Interviewer: The target is the putative bacterial N-acetyltransferase YjcF: MTSRVVSEVEHGSPLYRECVALRLAVLRTPLGLSFTEDELQRESASLHLVCHDGQNLVGCLVLVPLADGEIKMRQVAVAPETQGRGIGRSLVDASETLARHRGFTLMTLHARTTAVPFYERLGYETVGDEFEEVTVPHRAMQKRL

The starting antibody Fv, numbered sequentially along each chain, is: VH: QVQLQESGPGLVKPSETLSLTCTVSGFSIVIHAWHWVRQAPGKGLEWLGVIYFPEYTYYNTPFTSRLTISVDTSKNQFSLKLSSVTAADTAVYYCARGFDGYFLHWGQGTLVTVSS VL: EIVLTQSPDFQSVTPKEKVTITCRASQSVKQYLHWYQQKPDQSPKLLIKHTSTLVSGIPSRFSGSGSGTDFTLTINSLEAEDAATYYCQQSGSLEYTFGQGTKLEIK

Structure prediction before any mutation:
Amino acid sequence: MTSRVVSEVEHGSPLYRECVALRLAVLRTPLGLSFTEDELQRESASLHLVCHDGQNLVGCLVLVPLADGEIKMRQVAVAPETQGRGIGRSLVDASETLARHRGFTLMTLHARTTAVPFYERLGYETVGDEFEEVTVPHRAMQKRL
Amino acid sequence: QVQLQESGPGLVKPSETLSLTCTVSGFSIVIHAWHWVRQAPGKGLEWLGVIYFPEYTYYNTPFTSRLTISVDTSKNQFSLKLSSVTAADTAVYYCARGFDGYFLHWGQGTLVTVSS
Amino acid sequence: EIVLTQSPDFQSVTPKEKVTITCRASQSVKQYLHWYQQKPDQSPKLLIKHTSTLVSGIPSRFSGSGSGTDFTLTINSLEAEDAATYYCQQSGSLEYTFGQGTKLEIK
């Protein structure tokens, strides 16, 4: 694959808004949920990554810096028509590279239970028991960076 | 290859609703930014609004009470409705695909005349 | 609303000359300023994105520069086919706007 790029995007930029639309379509709309303006404003302090293939947005995610060298990966969304092409792996790999560069030592996330095998193949391990988040089963997962 | 094509009536009576559809081929309408832009005869370009699938819209301020942009995923189309039209709404209407703030893909444009 | 004011409104130019078109924004649009060419009865065509990035397939005689509020499109050695109307467009705010246009004619 050829022109795939993962890069950081500025909160509030036109490309950020395209990422919000992707996250809405993939993560919230299927559950009958949306984003409030307050939620979107609060992520101005987060890091936003985008994957695009030329001018085609194919994936995005949000990284939330936390205390003690921890950073949390959230809102991982991949365009439905491009799933199975390694977009998620590209996003996670870039996130880990960025996090290491910024001095973080622990990456954490809440994976939908159905996505746990994907993160396990990328070196993540489960922490604690299954729980429900936004009406869907989840597992906390982590990886030392 | 991404292609956009406007369709709809070329003549609309004053006070009625102007309704146009943009058919997108070669690309899925899901995600991305879908815009309407118009150009009155002999005048410059005027941005009307955008929809980010499925329902996230922004409209240019003068149009907020009259404009609706919507998406039909089953037909891979997005649409424009502009209510209470007057002769001032006579223009060529373009649909366009936005990316990162610019418009790389445009439809051919369709002239809509508002006249009795 | 961010107003974009282009200068000049109209210019008649001899082939092979250098042409400069300016676009001034009423407030900063950072780098989110783009340039389009439109020929009669055609859709606009993107030339320059994000101030200075030339779009693939556009001749290298076109270039863009500037930042914040003051932007320039340059056509280095004008060709006959460059006769068109040129527009700047900003996406530094949620409501996009275009400049009023600059019409270039060839002598």

Designer: Every structure here, and every verdict on whether binding rises, falls or holds, is computed rather than measured.

Interviewer: Real talk, is heavy-chain Tyr102→Arg bad news for binding?

Designer: Yes, predicted binding suffers. This CDR-H3 tyrosine only grazes target Gln55, whereas arginine hydrogen-bonds to it. The new bond may not repay the loss of the ring or the added charge. The starting design remains the parent.

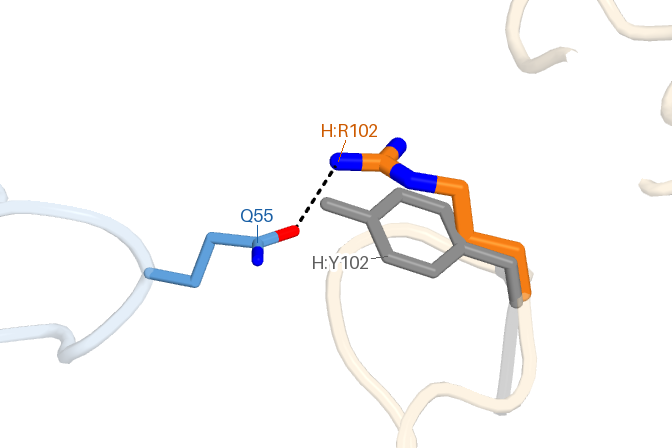
Heavy-chain Tyr102→Arg is shown beside target Gln55, with the old side chain gray, the new one orange and the target blue. Dashes in these pictures mark polar contacts in a single prediction; a bond that most other predictions lack is treated as absent in the text.

Interviewer: Does the heavy-chain Arg97→Leu + light-chain Lys30→Asn mutant still hold onto the target as well?

Designer: No, it is predicted to hold on far less well. In the parent, Arg97 in CDR-H3 hydrogen-bonds to target Asn56 and the backbone of target Gln55, while Lys30 in CDR-L1 forms a salt bridge with target Glu10. The mutant cannot be placed reliably. Those polar links probably matter, but neither substitution can be blamed alone.

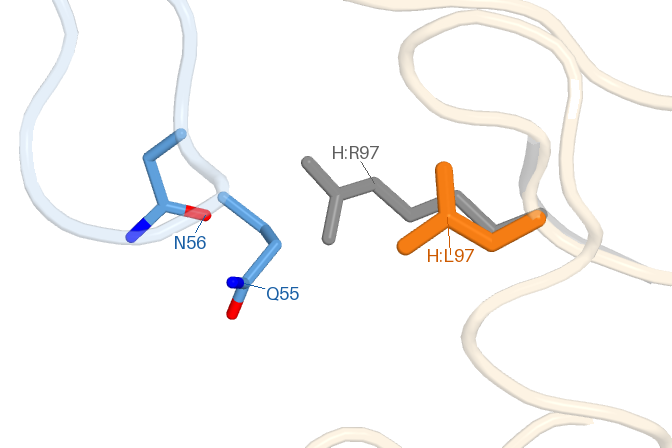
Heavy-chain Arg97→Leu is overlaid on the parent's pose, with target Gln55 and Asn56.

Interviewer: Before I put heavy-chain Tyr58→Ser on the order sheet, does it hurt binding?

Designer: Yes, binding is expected to weaken. Neither residue at this CDR-H2 position keeps in touch with the target, so the contacts don't explain the loss.

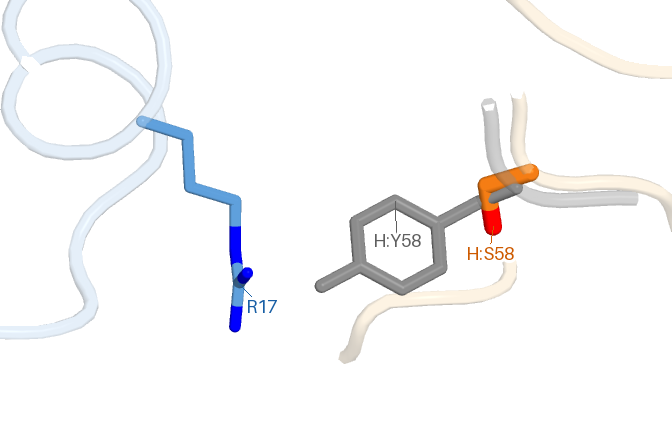
Heavy-chain Tyr58→Ser is shown with target Arg17.

Interviewer: I'm thinking about heavy-chain His32→Asn + Tyr58→Asp. Worth it?

Designer: Probably not; binding is predicted to fall sharply. The parent's His32, in CDR-H1, rests against target Asn56, while Tyr58 has no lasting contact. The mutant has no dependable binding position, so the cause is unclear.

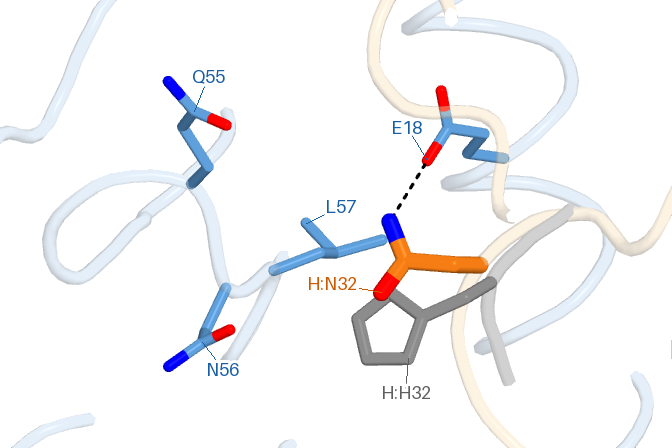
Heavy-chain His32→Asn is shown with target Glu18, Gln55, Asn56 and Leu57.

Interviewer: Is heavy-chain His32→Asn + Tyr58→Ser bad news?

Designer: No, the prediction is about neutral, and the parent stays. Asn32 loses the contact with target Asn56, and Ser58 makes no steady one. The antibody also sits differently, so I wouldn't conclude that His32 is dispensable in the original arrangement. Only position 58 differs from the previous mutant, suggesting that aspartate is less well tolerated there than serine.

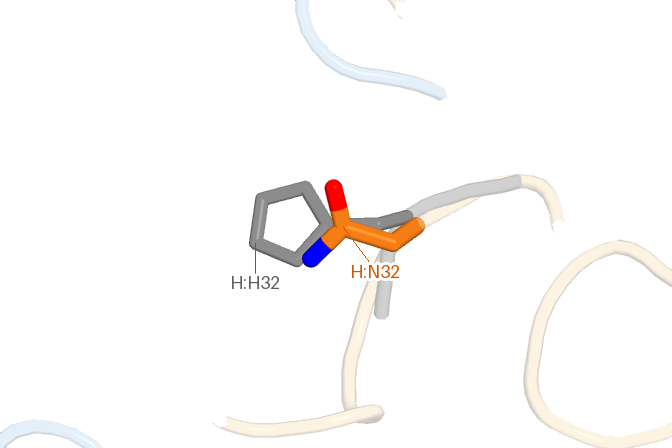
Heavy-chain His32→Asn is shown with the parent overlaid on the new pose and no target residue near enough to draw.

Interviewer: Does heavy-chain Ile31→Trp + Phe53→Tyr hold on as well as before?

Designer: Yes, and even better in the prediction, so it becomes the parent. In CDR-H1, Ile31 lies against target Leu22, Leu57 and Ala79. Tryptophan gives up Leu57, keeps the other two and adds target Ala25, Pro80 and Glu81. Its broad ring plausibly covers this largely nonpolar patch more fully. Position 53, in CDR-H2, meets target Ala25 with either ring. The substitutions come together, so neither gets sole credit.

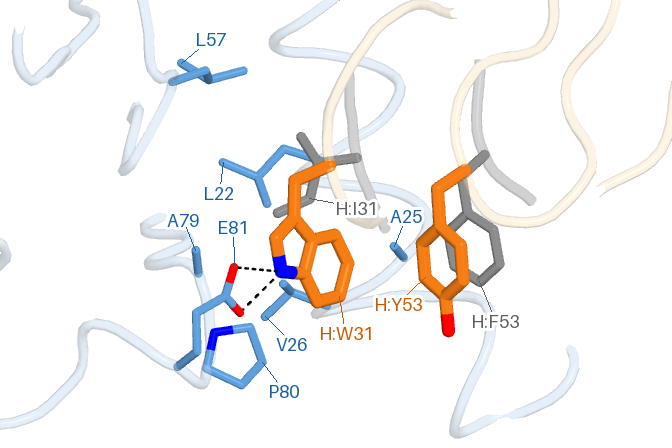
Heavy-chain Ile31→Trp + Phe53→Tyr is shown with target Leu22, Ala25, Val26, Leu57, Ala79, Pro80 and Glu81.

Interviewer: Before I order heavy-chain Tyr52→Ser + light-chain Tyr96→Gln, does it hurt?

Designer: Yes, predicted binding suffers badly. Tyr52 in CDR-H2 lies along target Arg17, Glu18 and Ala21, all helical, and Tyr96 in CDR-L3 brushes target Pro14 and Arg17. Without both rings, no convincing pose emerges. Smaller polar side chains probably leave that helix poorly covered, though their effects can't be separated.

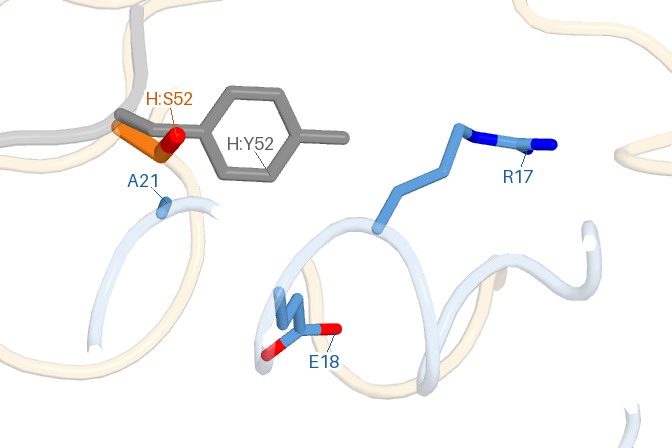
Heavy-chain Tyr52→Ser is overlaid on the parent's pose, with target Arg17, Glu18 and Ala21.

Interviewer: What about heavy-chain Ala33→Val? Worth it?

Designer: Probably, yes. A gain in binding is predicted, and the substitution carries forward. This CDR-H1 alanine has no consistent contact, but valine reaches target Glu18. Its two extra methyl groups may fill a gap beside the glutamate, apparently outweighing the lost contact between heavy-chain Tyr53 and target Ala25.

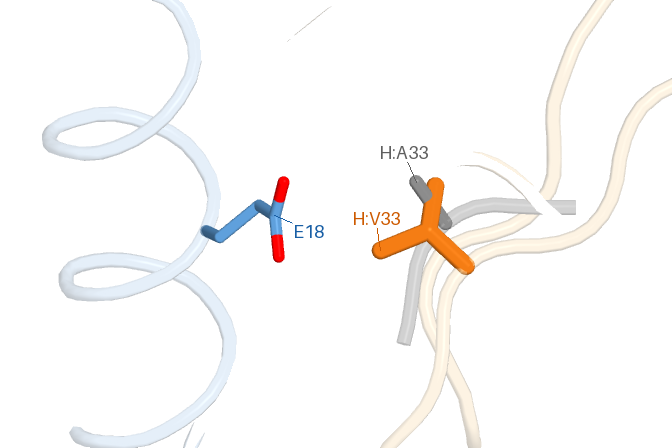
Heavy-chain Ala33→Val is shown with target Glu18.

Interviewer: Frankly, is light-chain Gln31→Lys + Val55→Glu bad news?

Designer: No, good news: computed binding rises, making this the parent. In CDR-L1, Gln31 skims target Glu10, while lysine finds no steady partner. In CDR-L2, Glu55 just reaches target Gln55, where valine has no regular contact. Elsewhere, heavy-chain Tyr102 gains a hydrogen bond to target Gln55, heavy-chain Tyr52 settles against target Arg17, and light-chain Ser91 loses a backbone hydrogen bond to that arginine. The benefit may therefore be indirect, and can't be assigned to either substitution.

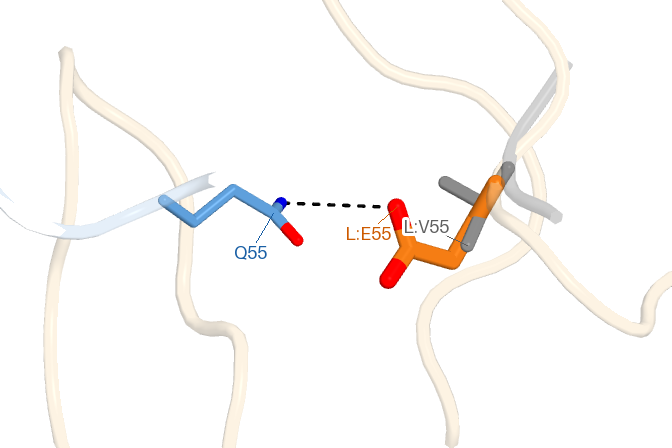
Light-chain Val55→Glu is shown with target Gln55.

Interviewer: Does the heavy-chain Leu104→Asp mutant keep its grip?

Designer: No, it is modelled as holding on less well. Leu104 in CDR-H3 sits against target Gln55, which aspartate hardly reaches. Heavy-chain Arg97 trades its hydrogen bonds to target Asn56 and the Gln55 backbone for another bond to Gln55. Heavy-chain His32 gains one to target Asn56, while heavy-chain Trp31 loses contact with target Val26. I suspect the charge unsettles a network that leucine supports.

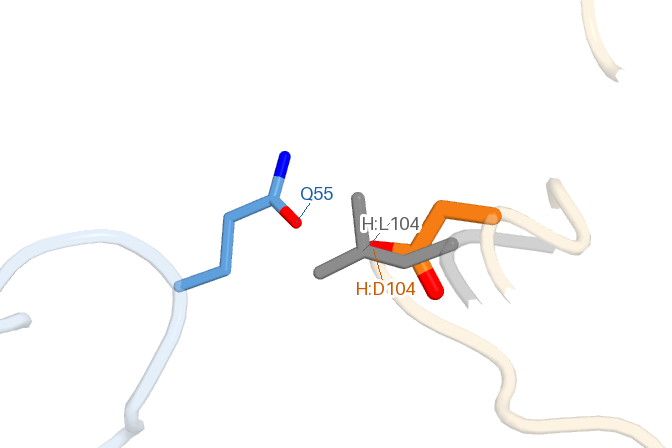
Heavy-chain Leu104→Asp is shown with target Gln55.

Interviewer: Before heavy-chain Glu55→Val goes on the order sheet, does it hurt?

Designer: Yes, predicted binding drops. This CDR-H2 glutamate has no stable target contact, whereas valine meets target Leu24 and Ala25. Heavy-chain Trp31 loses target Val26, however. The added nonpolar contact brings no net benefit, and the contacts don't clearly say why.

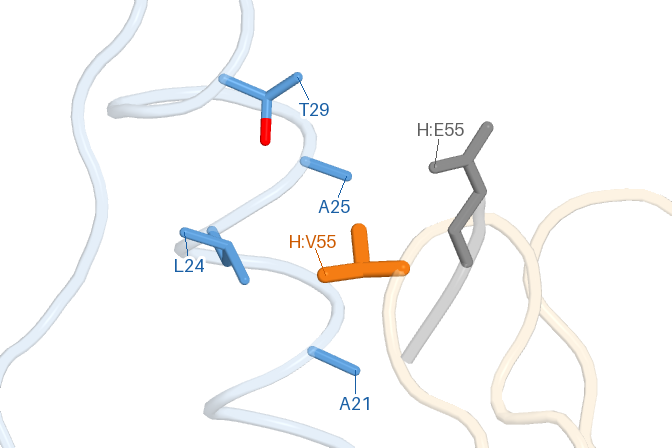
Heavy-chain Glu55→Val is shown with target Ala21, Leu24, Ala25 and Thr29.

Interviewer: Is combining them as heavy-chain Glu55→Val + Leu104→Asp worth it?

Designer: Probably not; binding is predicted to fall. Here valine, like the glutamate it replaces, makes no lasting contact, and Asp104 again only grazes target Gln55. Heavy-chain Arg97 loses its bond to that residue's backbone, and heavy-chain Phe99 leaves target Asn56. That fits a loosened hold on this part of the target.

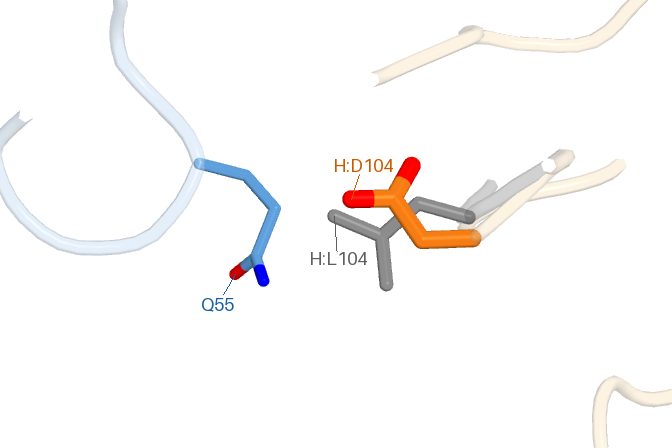
Heavy-chain Leu104→Asp is shown in this double mutant with target Gln55.

Interviewer: Real talk, is heavy-chain Tyr58→Asp + Leu104→Asp bad news?

Designer: Yes, computed binding suffers greatly. Unlike tyrosine, Asp58 engages target Arg17, forming a salt bridge. But Asp104 keeps little of leucine's contact with target Gln55, heavy-chain Arg97 loses both its hydrogen bonds, and heavy-chain Phe99 loses target Asn56. The fall exceeds that for Leu104→Asp alone, suggesting Asp58 adds a cost despite its salt bridge.

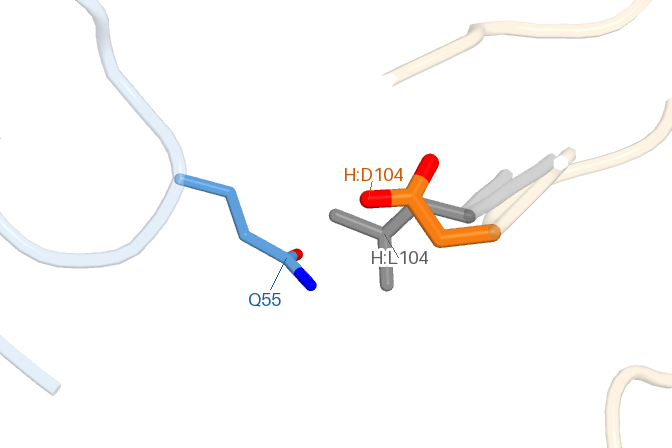
Heavy-chain Leu104→Asp is shown beside target Gln55.

Interviewer: Does heavy-chain Glu55→Val + Tyr58→Asp hold on as well as the parent?

Designer: No, far less well, according to the prediction. Neither position steadily engages the target in the parent. Now Val55 meets target Ala21 and Leu24, and Asp58 pairs with target Arg17. Heavy-chain Tyr56 also gains contact with that arginine, while heavy-chain Trp31 loses target Ala79. The contacts don't account for so large a fall. Perhaps Tyr58 helps shape its loop, which could also explain the loss with serine alone, though the neutral, repositioned mutant suggests that context matters.

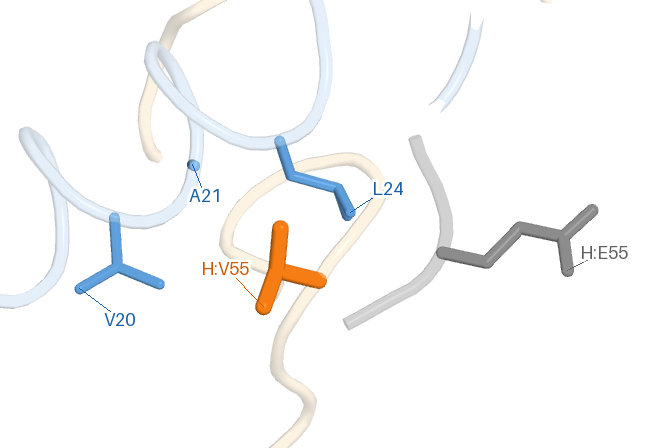
Heavy-chain Glu55→Val is shown with target Val20, Ala21 and Leu24, with the parent overlaid on the new pose.

Interviewer: Which design comes out best overall?

Designer: The one carrying heavy-chain Ile31→Trp + Ala33→Val + Phe53→Tyr and light-chain Gln31→Lys + Val55→Glu. It is predicted to bind far better than the start, with a confidently modelled interface.

Its sequence is: VH: QVQLQESGPGLVKPSETLSLTCTVSGFSIVWHVWHWVRQAPGKGLEWLGVIYYPEYTYYNTPFTSRLTISVDTSKNQFSLKLSSVTAADTAVYYCARGFDGYFLHWGQGTLVTVSS VL: EIVLTQSPDFQSVTPKEKVTITCRASQSVKKYLHWYQQKPDQSPKLLIKHTSTLESGIPSRFSGSGSGTDFTLTINSLEAEDAATYYCQQSGSLEYTFGQGTKLEIK

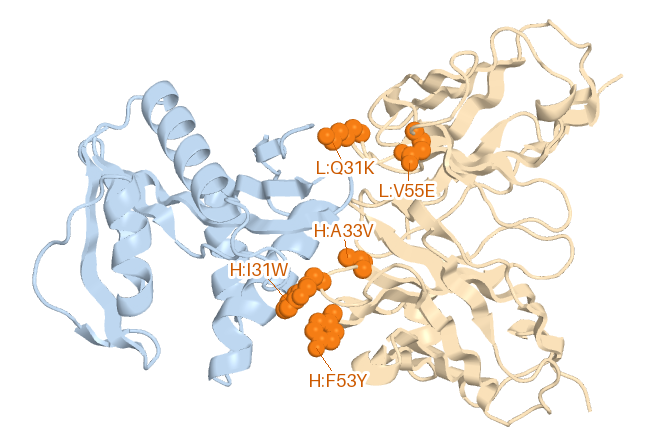
The whole final complex is shown with the target pale blue, the binder pale orange and the side chains that differ from the start as orange spheres.

Interviewer: So what does this target want from a binder?

Designer: The predictions favor broad rings and close packing against its helical surface. Heavy-chain Trp31 spans the target patch around Leu22, Val26 and Pro80, heavy-chain Tyr52 covers target Arg17, Glu18 and Ala21, and the small, branched heavy-chain Val33 fits beside Glu18.

Around target Gln55 and Asn56, they favor hydrogen bonds from heavy-chain Arg97 and Tyr102, surrounded by packing from heavy-chain Phe27, His32, Phe99 and Leu104. Target Glu10 is met by a positive charge from light-chain Lys30 and a hydrogen bond from light-chain Tyr32. Several of these roles rest only on modelled contacts or paired substitutions.

On the heavy chain, the predictions argue against arginine at 102, aspartate at 58 or 104, valine at 55, and serine alone at 58. They also disfavor removing heavy-chain Arg97 with light-chain Lys30, or heavy-chain Tyr52 with light-chain Tyr96. A new salt bridge or hydrogen bond can accompany weaker predicted binding, so weigh each one against what the substitution takes away.